An antibody Fv against a Planctomycetota winged helix-turn-helix domain

The chemical problem at this site was to cover a helical face that mixed bulky aromatic side chains with glycines, and had charged residues around its edge. A binder had to fit the protruding rings, fill the hollows between them and find partners for the polar groups it covered. The target was a winged helix-turn-helix domain-containing protein from Planctomycetota, possibly just one domain of it.

Target sequence: MATATLENELDTIGYTAGMIWHFLGDNGPTTMTQLVKAIDAPRDKVMQGVGWLAREGKICYEEGSRSKTIRLV

Starting Fv: VH: EVQLQQSGPELVKPGASVKMSCKASGYILPNDYIHWNKQSHGKSLEWIGYINPYRGAIGYNHKFKGKATLTVDKSSSTAYMDVRTLTSEDSAVYYCGRGRLGYIDYWGQGTTLTVSS VL: DVLMTQTPLSLPVSLGDQASISCRSSQTLFYKKPPKYFEWYLQKPGQSPKLLIYKGSNRFSGVPDRFSGSGSGTDFTLKISRVEAEDLGVYYCFQSLFSPPTFGGGTKLEIK

Predicted complex (target, then binder):
């Protein structure tokens, strides 16, 4: 398998994570639905980007009355 | 005009720790981040991490995790950086800066740290 | 980590010259929209760094219009149309899209 394919997928996830990181920095606690609408990427890439940030320890979830929000740690 | 006043120069022995300060003038806003950067003599800048004094968010460069600890006293508008287990490689000018998460629009004057036996 | 490579390392000029400073990133910083996480800083001799250009091309408050930033993908350029004495110092590029944020190695603008 060509390393460019794997490298491109990781680069895409990392790029999307960077966009999410800055969005959370600028807007504070945000729902997944709001992120999906705000970030210029497919929903599955937004979810992968959130996972990337979570693994890096950069975000946490907060329980709301209706939905969870995501924020910087 | 925003001003950041950093603590004075430090001369310390290897193995010690140092805690330096960065006092911000004015209000702390929800999107204000205090960044810390290291500049070794004659070299470029290395980003250490950030702290958001209002929200409490903290992030570190992996290279400085465990080496630097960022804290803030919101009541005095002062950010702190504790650098532990000092070696000669830690000798540098350390800058704090204020800005959004992505960029620094105002920089402190720097704190010179010299680690010498 | 994203490597930011600046060229040249030293740029000797005469006052009034045009100057051009390049920065290349090891990862694309933009592939659909203009760069929003790329900056230029100037560190004058004996001073702390100061913001010149933010979000790729926007001049910070008080920065003269002889400074312009451009670029996309991996290639970014800072241009100075007519160098003045107050422009001397070390210029750094900076990216914050990828963690950790990283600076370039610097370009020293100096009188020949």

All structures and binding effects described here came from computation, not from measurement. Binder residues carry H: or L: for the heavy or light chain and are numbered sequentially along each, while unprefixed residues belong to the target. Each variant was compared with the baseline, the best design up to that point.

1. H:p.Leu101Ile changed a CDR-H3 residue that lay against target Trp21 and His22. The variant was predicted to bind more tightly and became the baseline. The isoleucine kept Trp21 but met Gly25 instead of His22. L:Ser96 gained a side-chain hydrogen bond to His22, L:Tyr31 gained a backbone hydrogen bond to Tyr15, and L:Tyr37 reached Met19, while L:Pro101 left Trp21. Moving the branch nearer the backbone probably suited the hollow at Gly25 and let the light chain settle.

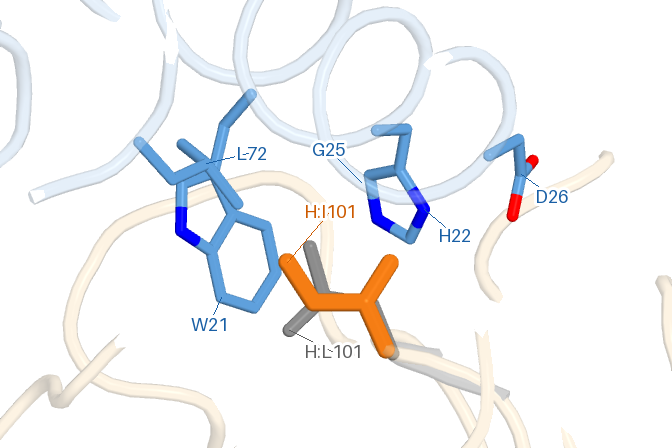
H:p.Leu101Ile near Trp21, His22 and Gly25, with the old side chain gray, the new one orange and target residues blue. Each close-up shows one of several predicted models, with close polar atoms joined by dashes; a bond that most other predictions lack is treated as absent in the text.

2. H:p.Tyr33His replaced a CDR-H1 ring that rested on Gly25 and hydrogen-bonded to its backbone. The calculation strongly disfavored it. Histidine only grazed Gly25, H:Tyr50 lost its hold on Trp21, and L:Ser96 lost its side-chain bond to His22, although L:Ser99 and L:Pro101 moved against Trp21. A glycine leaves the helix backbone accessible, but the shorter ring apparently could not reach it.

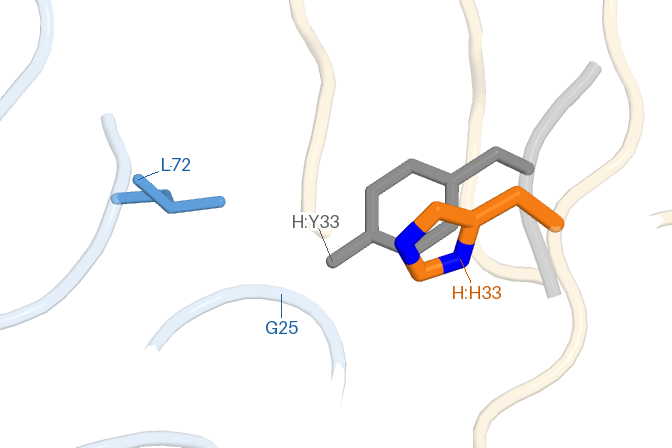
H:p.Tyr33His beside Gly25 and Leu72.

3. L:p.Tyr31Ser altered a CDR-L1 residue that contacted Tyr15 and hydrogen-bonded to it through its own backbone. This variant was expected to be a stronger binder and was carried forward. Serine scarcely met Tyr15, but neighboring L:Phe30 now lay against it. Removing one ring may have let the loop present another more comfortably.

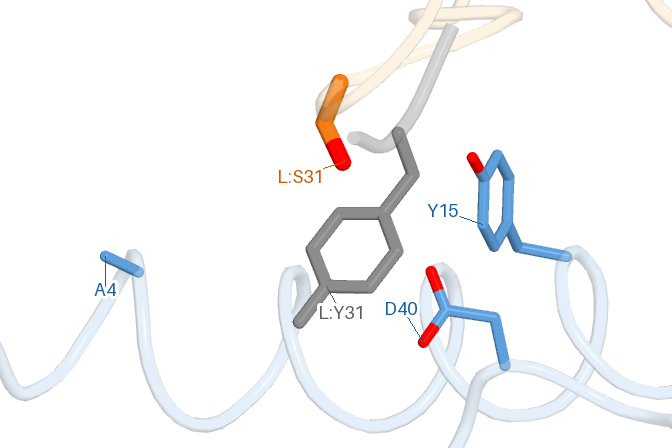
L:p.Tyr31Ser with Ala4, Tyr15 and Asp40.

4. H:p.Ile101Thr changed the side chain covering Trp21 and Gly25. Predicted binding was much weaker, and no reliable docked arrangement emerged. Threonine keeps the branching but is smaller and carries a hydroxyl, so the position probably needed nonpolar bulk as well as shape.

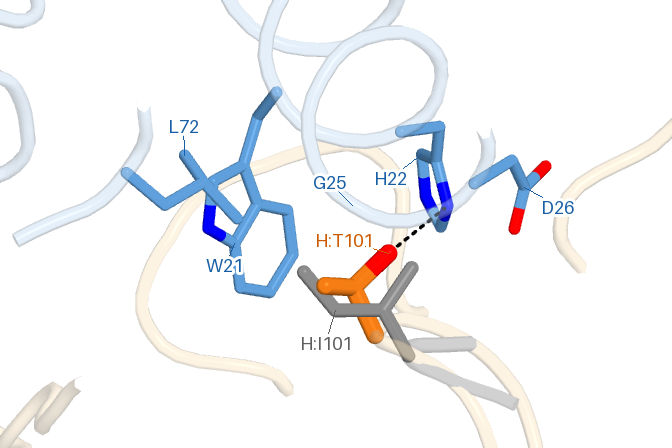
H:p.Ile101Thr near Trp21, His22 and Gly25.

5. L:p.Leu97Phe enlarged a CDR-L3 residue seated against Tyr15 and Gly18. The variant was predicted to bind more weakly. Phenylalanine retained Tyr15 but lost Gly18, and L:Tyr37 came away from Met19. The flat, rigid ring likely fitted the recess over the glycine less well than leucine did.

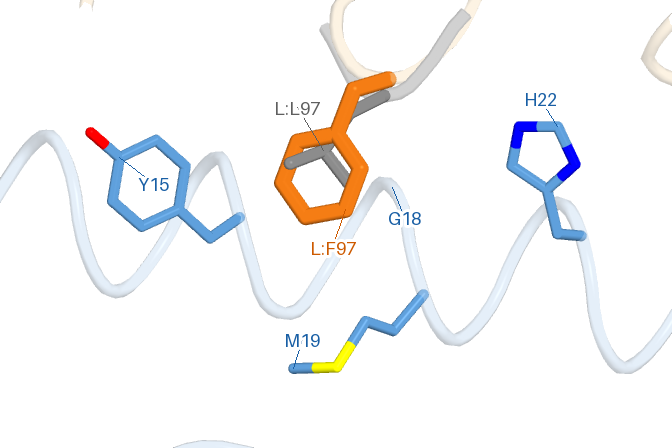
L:p.Leu97Phe facing Tyr15, Gly18, Met19 and His22.

6. H:p.Ile101Lys put a long, charged side chain in place of the isoleucine on Trp21 and Gly25. It was heavily disfavored by the calculation, which could not place the binder with confidence. Burying an amine is costly, and even nearby Asp26, already paired with H:Arg100, apparently offered no compensation.

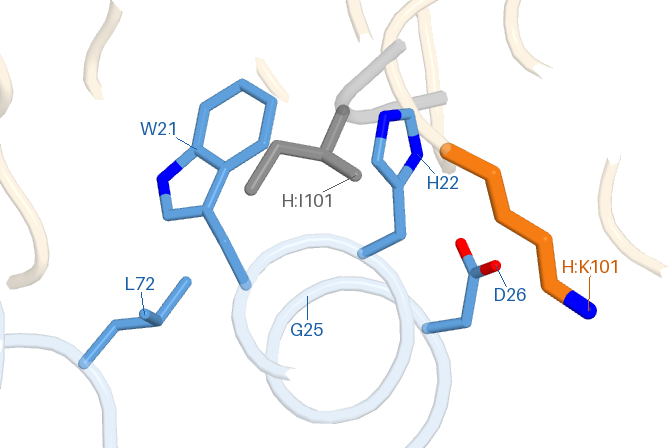
H:p.Ile101Lys, with the variant laid onto the earlier design's pose near Trp21, Gly25 and Asp26.

7. H:p.Tyr33Leu exchanged the tyrosine that covered and hydrogen-bonded to Gly25 for an aliphatic residue. A far weaker binder was expected. Leucine made no lasting target contact, and H:Tyr50 slipped off Trp21. New contacts from H:Ile101 to His22, and from L:Ser99 and L:Pro101 to Trp21, did not make up the difference. Hydrophobicity alone seemed no substitute for the tyrosine's reach and hydroxyl.

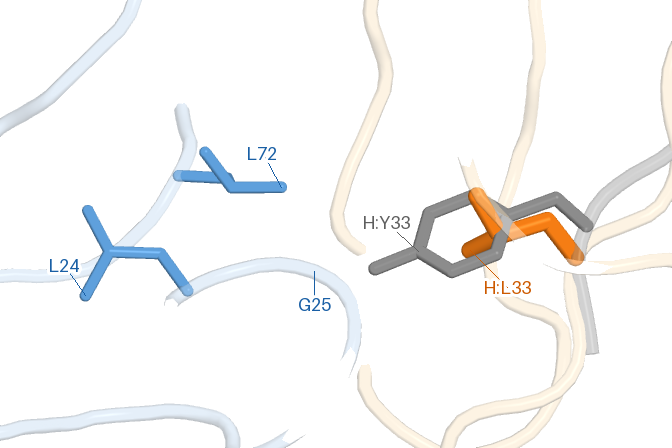
H:p.Tyr33Leu beside Leu24, Gly25 and Leu72.

8. L:p.Ser96Gly removed a CDR-L3 side chain at a position that hydrogen-bonded to His22 through both hydroxyl and backbone. The variant was predicted to bind much more weakly. The backbone bond survived, H:Arg55 reached Gly28, H:Ile101 met His22, and L:Ser31 replaced L:Phe30 against Tyr15. Loss of the hydroxyl's bond was the likeliest cause, though glycine may also have loosened the loop.

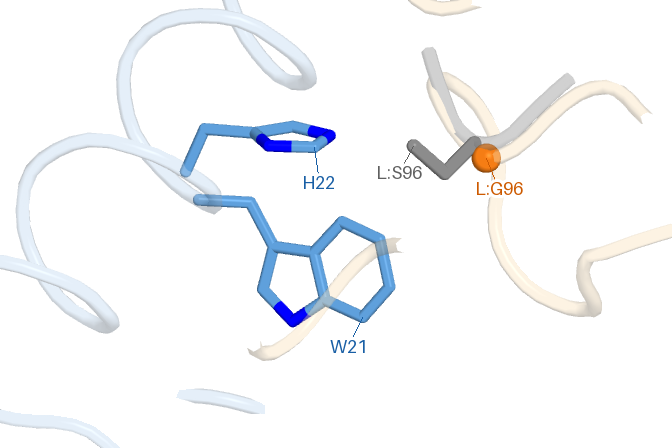
L:p.Ser96Gly next to Trp21 and His22.

9. L:p.Leu29Ser changed a CDR-L1 residue that only brushed Tyr15. The calculation favored this variant, which became the new baseline. Serine lay at the fringe of Asp11 and Tyr15, with no other contacts gained or lost. The contacts did not explain the gain, though a small polar residue may have altered how the loop sat.

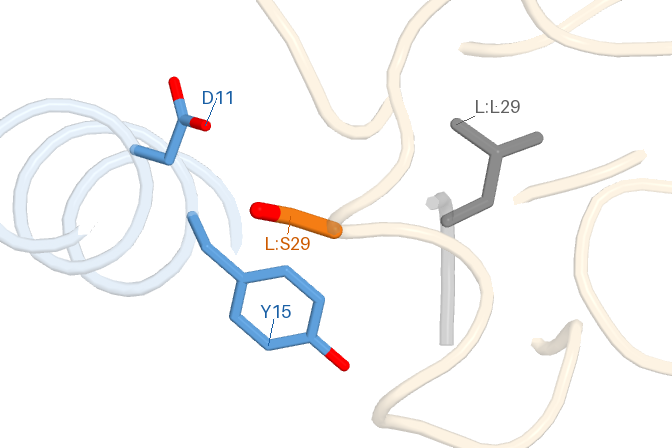
L:p.Leu29Ser near Asp11 and Tyr15, with the old binder laid onto the new pose.

10. L:p.Phe38Leu affected a residue at the end of CDR-L1 that had no persistent target contact. Predicted binding was essentially unchanged, and the baseline stayed. Leucine also remained clear of the target, and presumably served about as well within the antibody.

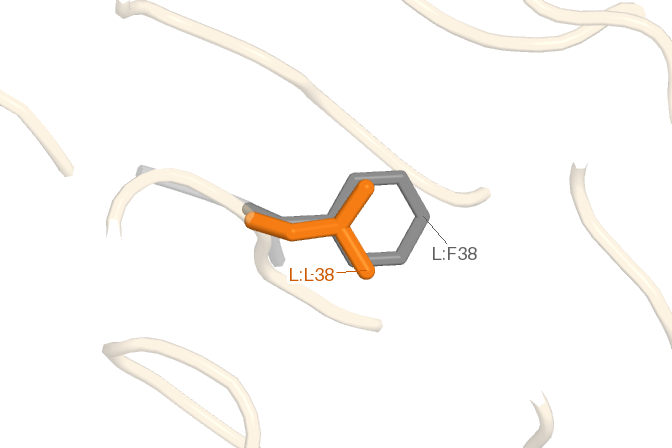
L:p.Phe38Leu, with no target residue close enough to be drawn.

11. H:p.Tyr50Glu replaced the CDR-H2 ring lying against Trp21 with an acid. This was expected to be a much weaker binder, and the model settled on no trustworthy complex. The change probably removed aromatic packing while forcing a carboxylate against a largely nonpolar surface.

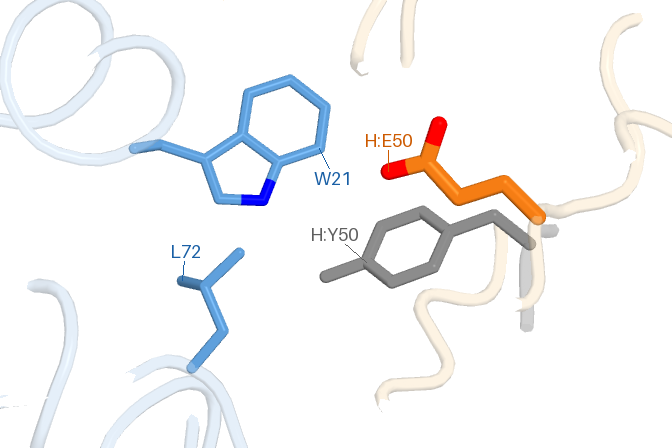
H:p.Tyr50Glu beside Trp21 and Leu72.

12. H:p.Tyr33Ser put a much shorter hydroxyl-bearing residue in place of the tyrosine bonded to Gly25. The calculation disfavored it by a wide margin. Serine held no stable target contact, H:Asn31 lost its packing and hydrogen bond with Asp26, and H:Tyr50 left Trp21 as L:Pro101 moved in. Histidine, leucine and serine had all disturbed H:Tyr50, suggesting that the tyrosine both anchored Gly25 and helped position its neighbors.

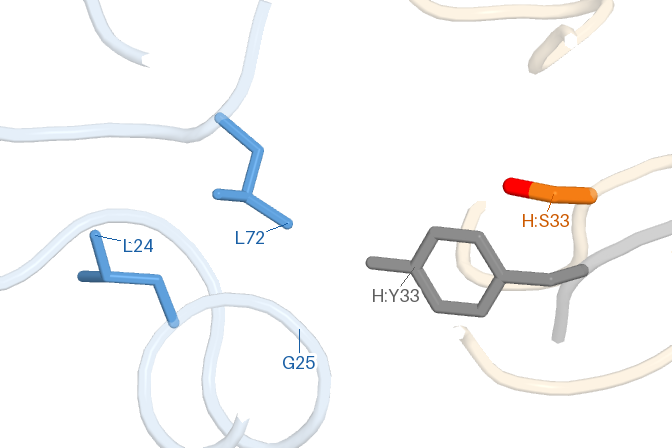
H:p.Tyr33Ser near Leu24, Gly25 and Leu72.

13. L:p.Ser96Thr added a methyl group to the residue whose backbone and side chain bonded to His22. The variant was predicted to bind about as tightly as the baseline and was not retained. Threonine preserved both kinds of hydrogen bond. Set beside the glycine result, this pointed to the hydroxyl as the useful feature.

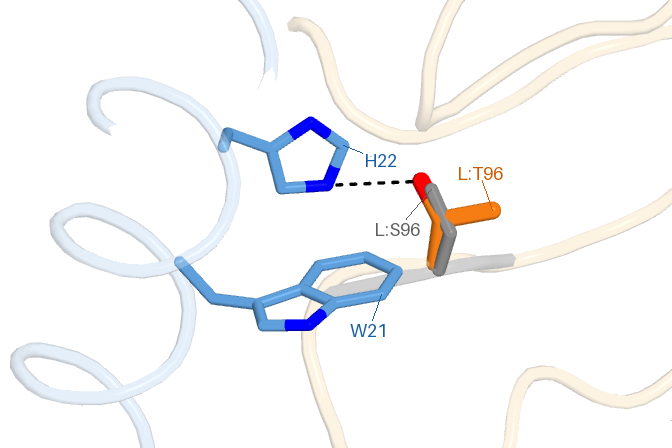
L:p.Ser96Thr next to Trp21 and His22.

14. H:p.Ile58Tyr changed a CDR-H2 residue whose backbone hydrogen-bonded to that of the terminal Val73. The calculation had no real preference, so isoleucine stayed. Tyrosine made the same bond and added nothing, as one might expect for a contact made through the main chain.

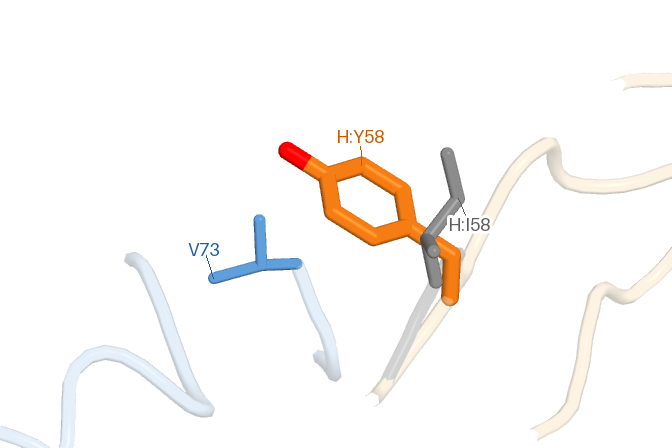
H:p.Ile58Tyr alongside Val73.

15. H:p.Gly102Leu added a side chain to a CDR-H3 position that had only skimmed His22. The variant was predicted to bind far more weakly. Yet leucine packed against His22, and L:Pro101 gained contact with Trp21, so the contacts alone did not account for the loss. The leucine may have crowded the histidine, or the loop may have needed a backbone shape that favors glycine.

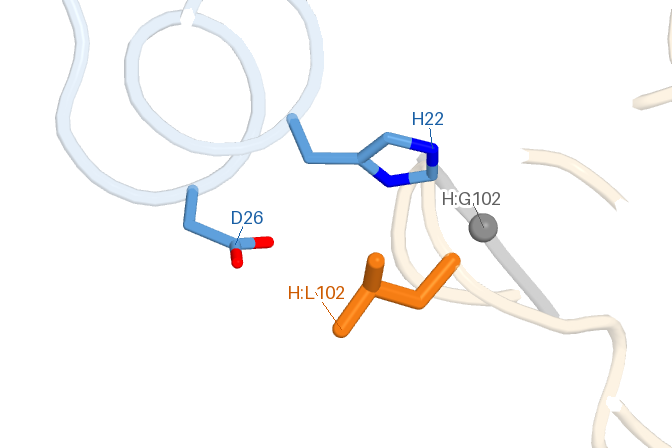
H:p.Gly102Leu near His22 and Asp26.

16. L:p.Lys33Phe replaced a CDR-L1 lysine that lay along Tyr15 and formed a salt bridge with Asp40. Expected binding was about level with the baseline, which was kept. Phenylalanine maintained the Tyr15 contact without the salt bridge. Either that ion pair contributed little, or aromatic packing offset its loss.

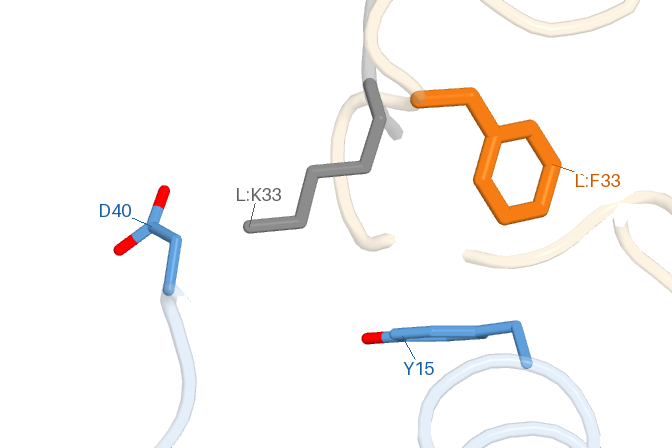
L:p.Lys33Phe with Tyr15 and Asp40.

The best design overall was variant 9, carrying H:p.Leu101Ile/L:p.Leu29Ser/L:p.Tyr31Ser. It was predicted to bind much more tightly than the starting Fv, with moderate confidence in the modelled interface.

Final Fv: VH: EVQLQQSGPELVKPGASVKMSCKASGYILPNDYIHWNKQSHGKSLEWIGYINPYRGAIGYNHKFKGKATLTVDKSSSTAYMDVRTLTSEDSAVYYCGRGRIGYIDYWGQGTTLTVSS VL: DVLMTQTPLSLPVSLGDQASISCRSSQTSFSKKPPKYFEWYLQKPGQSPKLLIYKGSNRFSGVPDRFSGSGSGTDFTLKISRVEAEDLGVYYCFQSLFSPPTFGGGTKLEIK

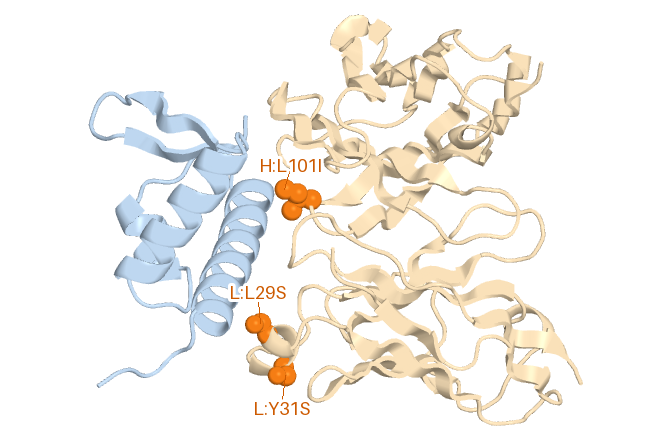
The final complex, with the target pale blue, the binder pale orange and side chains that differ from the start as orange spheres.

The predictions favored a close fit around target Trp21, His22 and Gly25. That meant nonpolar bulk at H:101, with isoleucine the best tried, tyrosine at H:33 to reach the Gly25 backbone, and the H:Tyr50 ring against Trp21. At His22 they favored a small hydroxyl-bearing residue at L:96 and glycine at H:102. Leucine at L:97 suited Tyr15 and Gly18 better than phenylalanine, and serine was preferred at the peripheral L:29 and L:31. L:33, L:38 and H:58 each tolerated the substitution tried. H:Asn31 and H:Arg100 at Asp26, L:Phe98 at Gly14 and Tyr15, and L:Ser99 at Lys58 also contributed contacts, but were never varied. The calculations argued against charged or polar replacements facing Trp21, any shortening of H:Tyr33, and added bulk at H:102 or L:97, even where it created a new contact.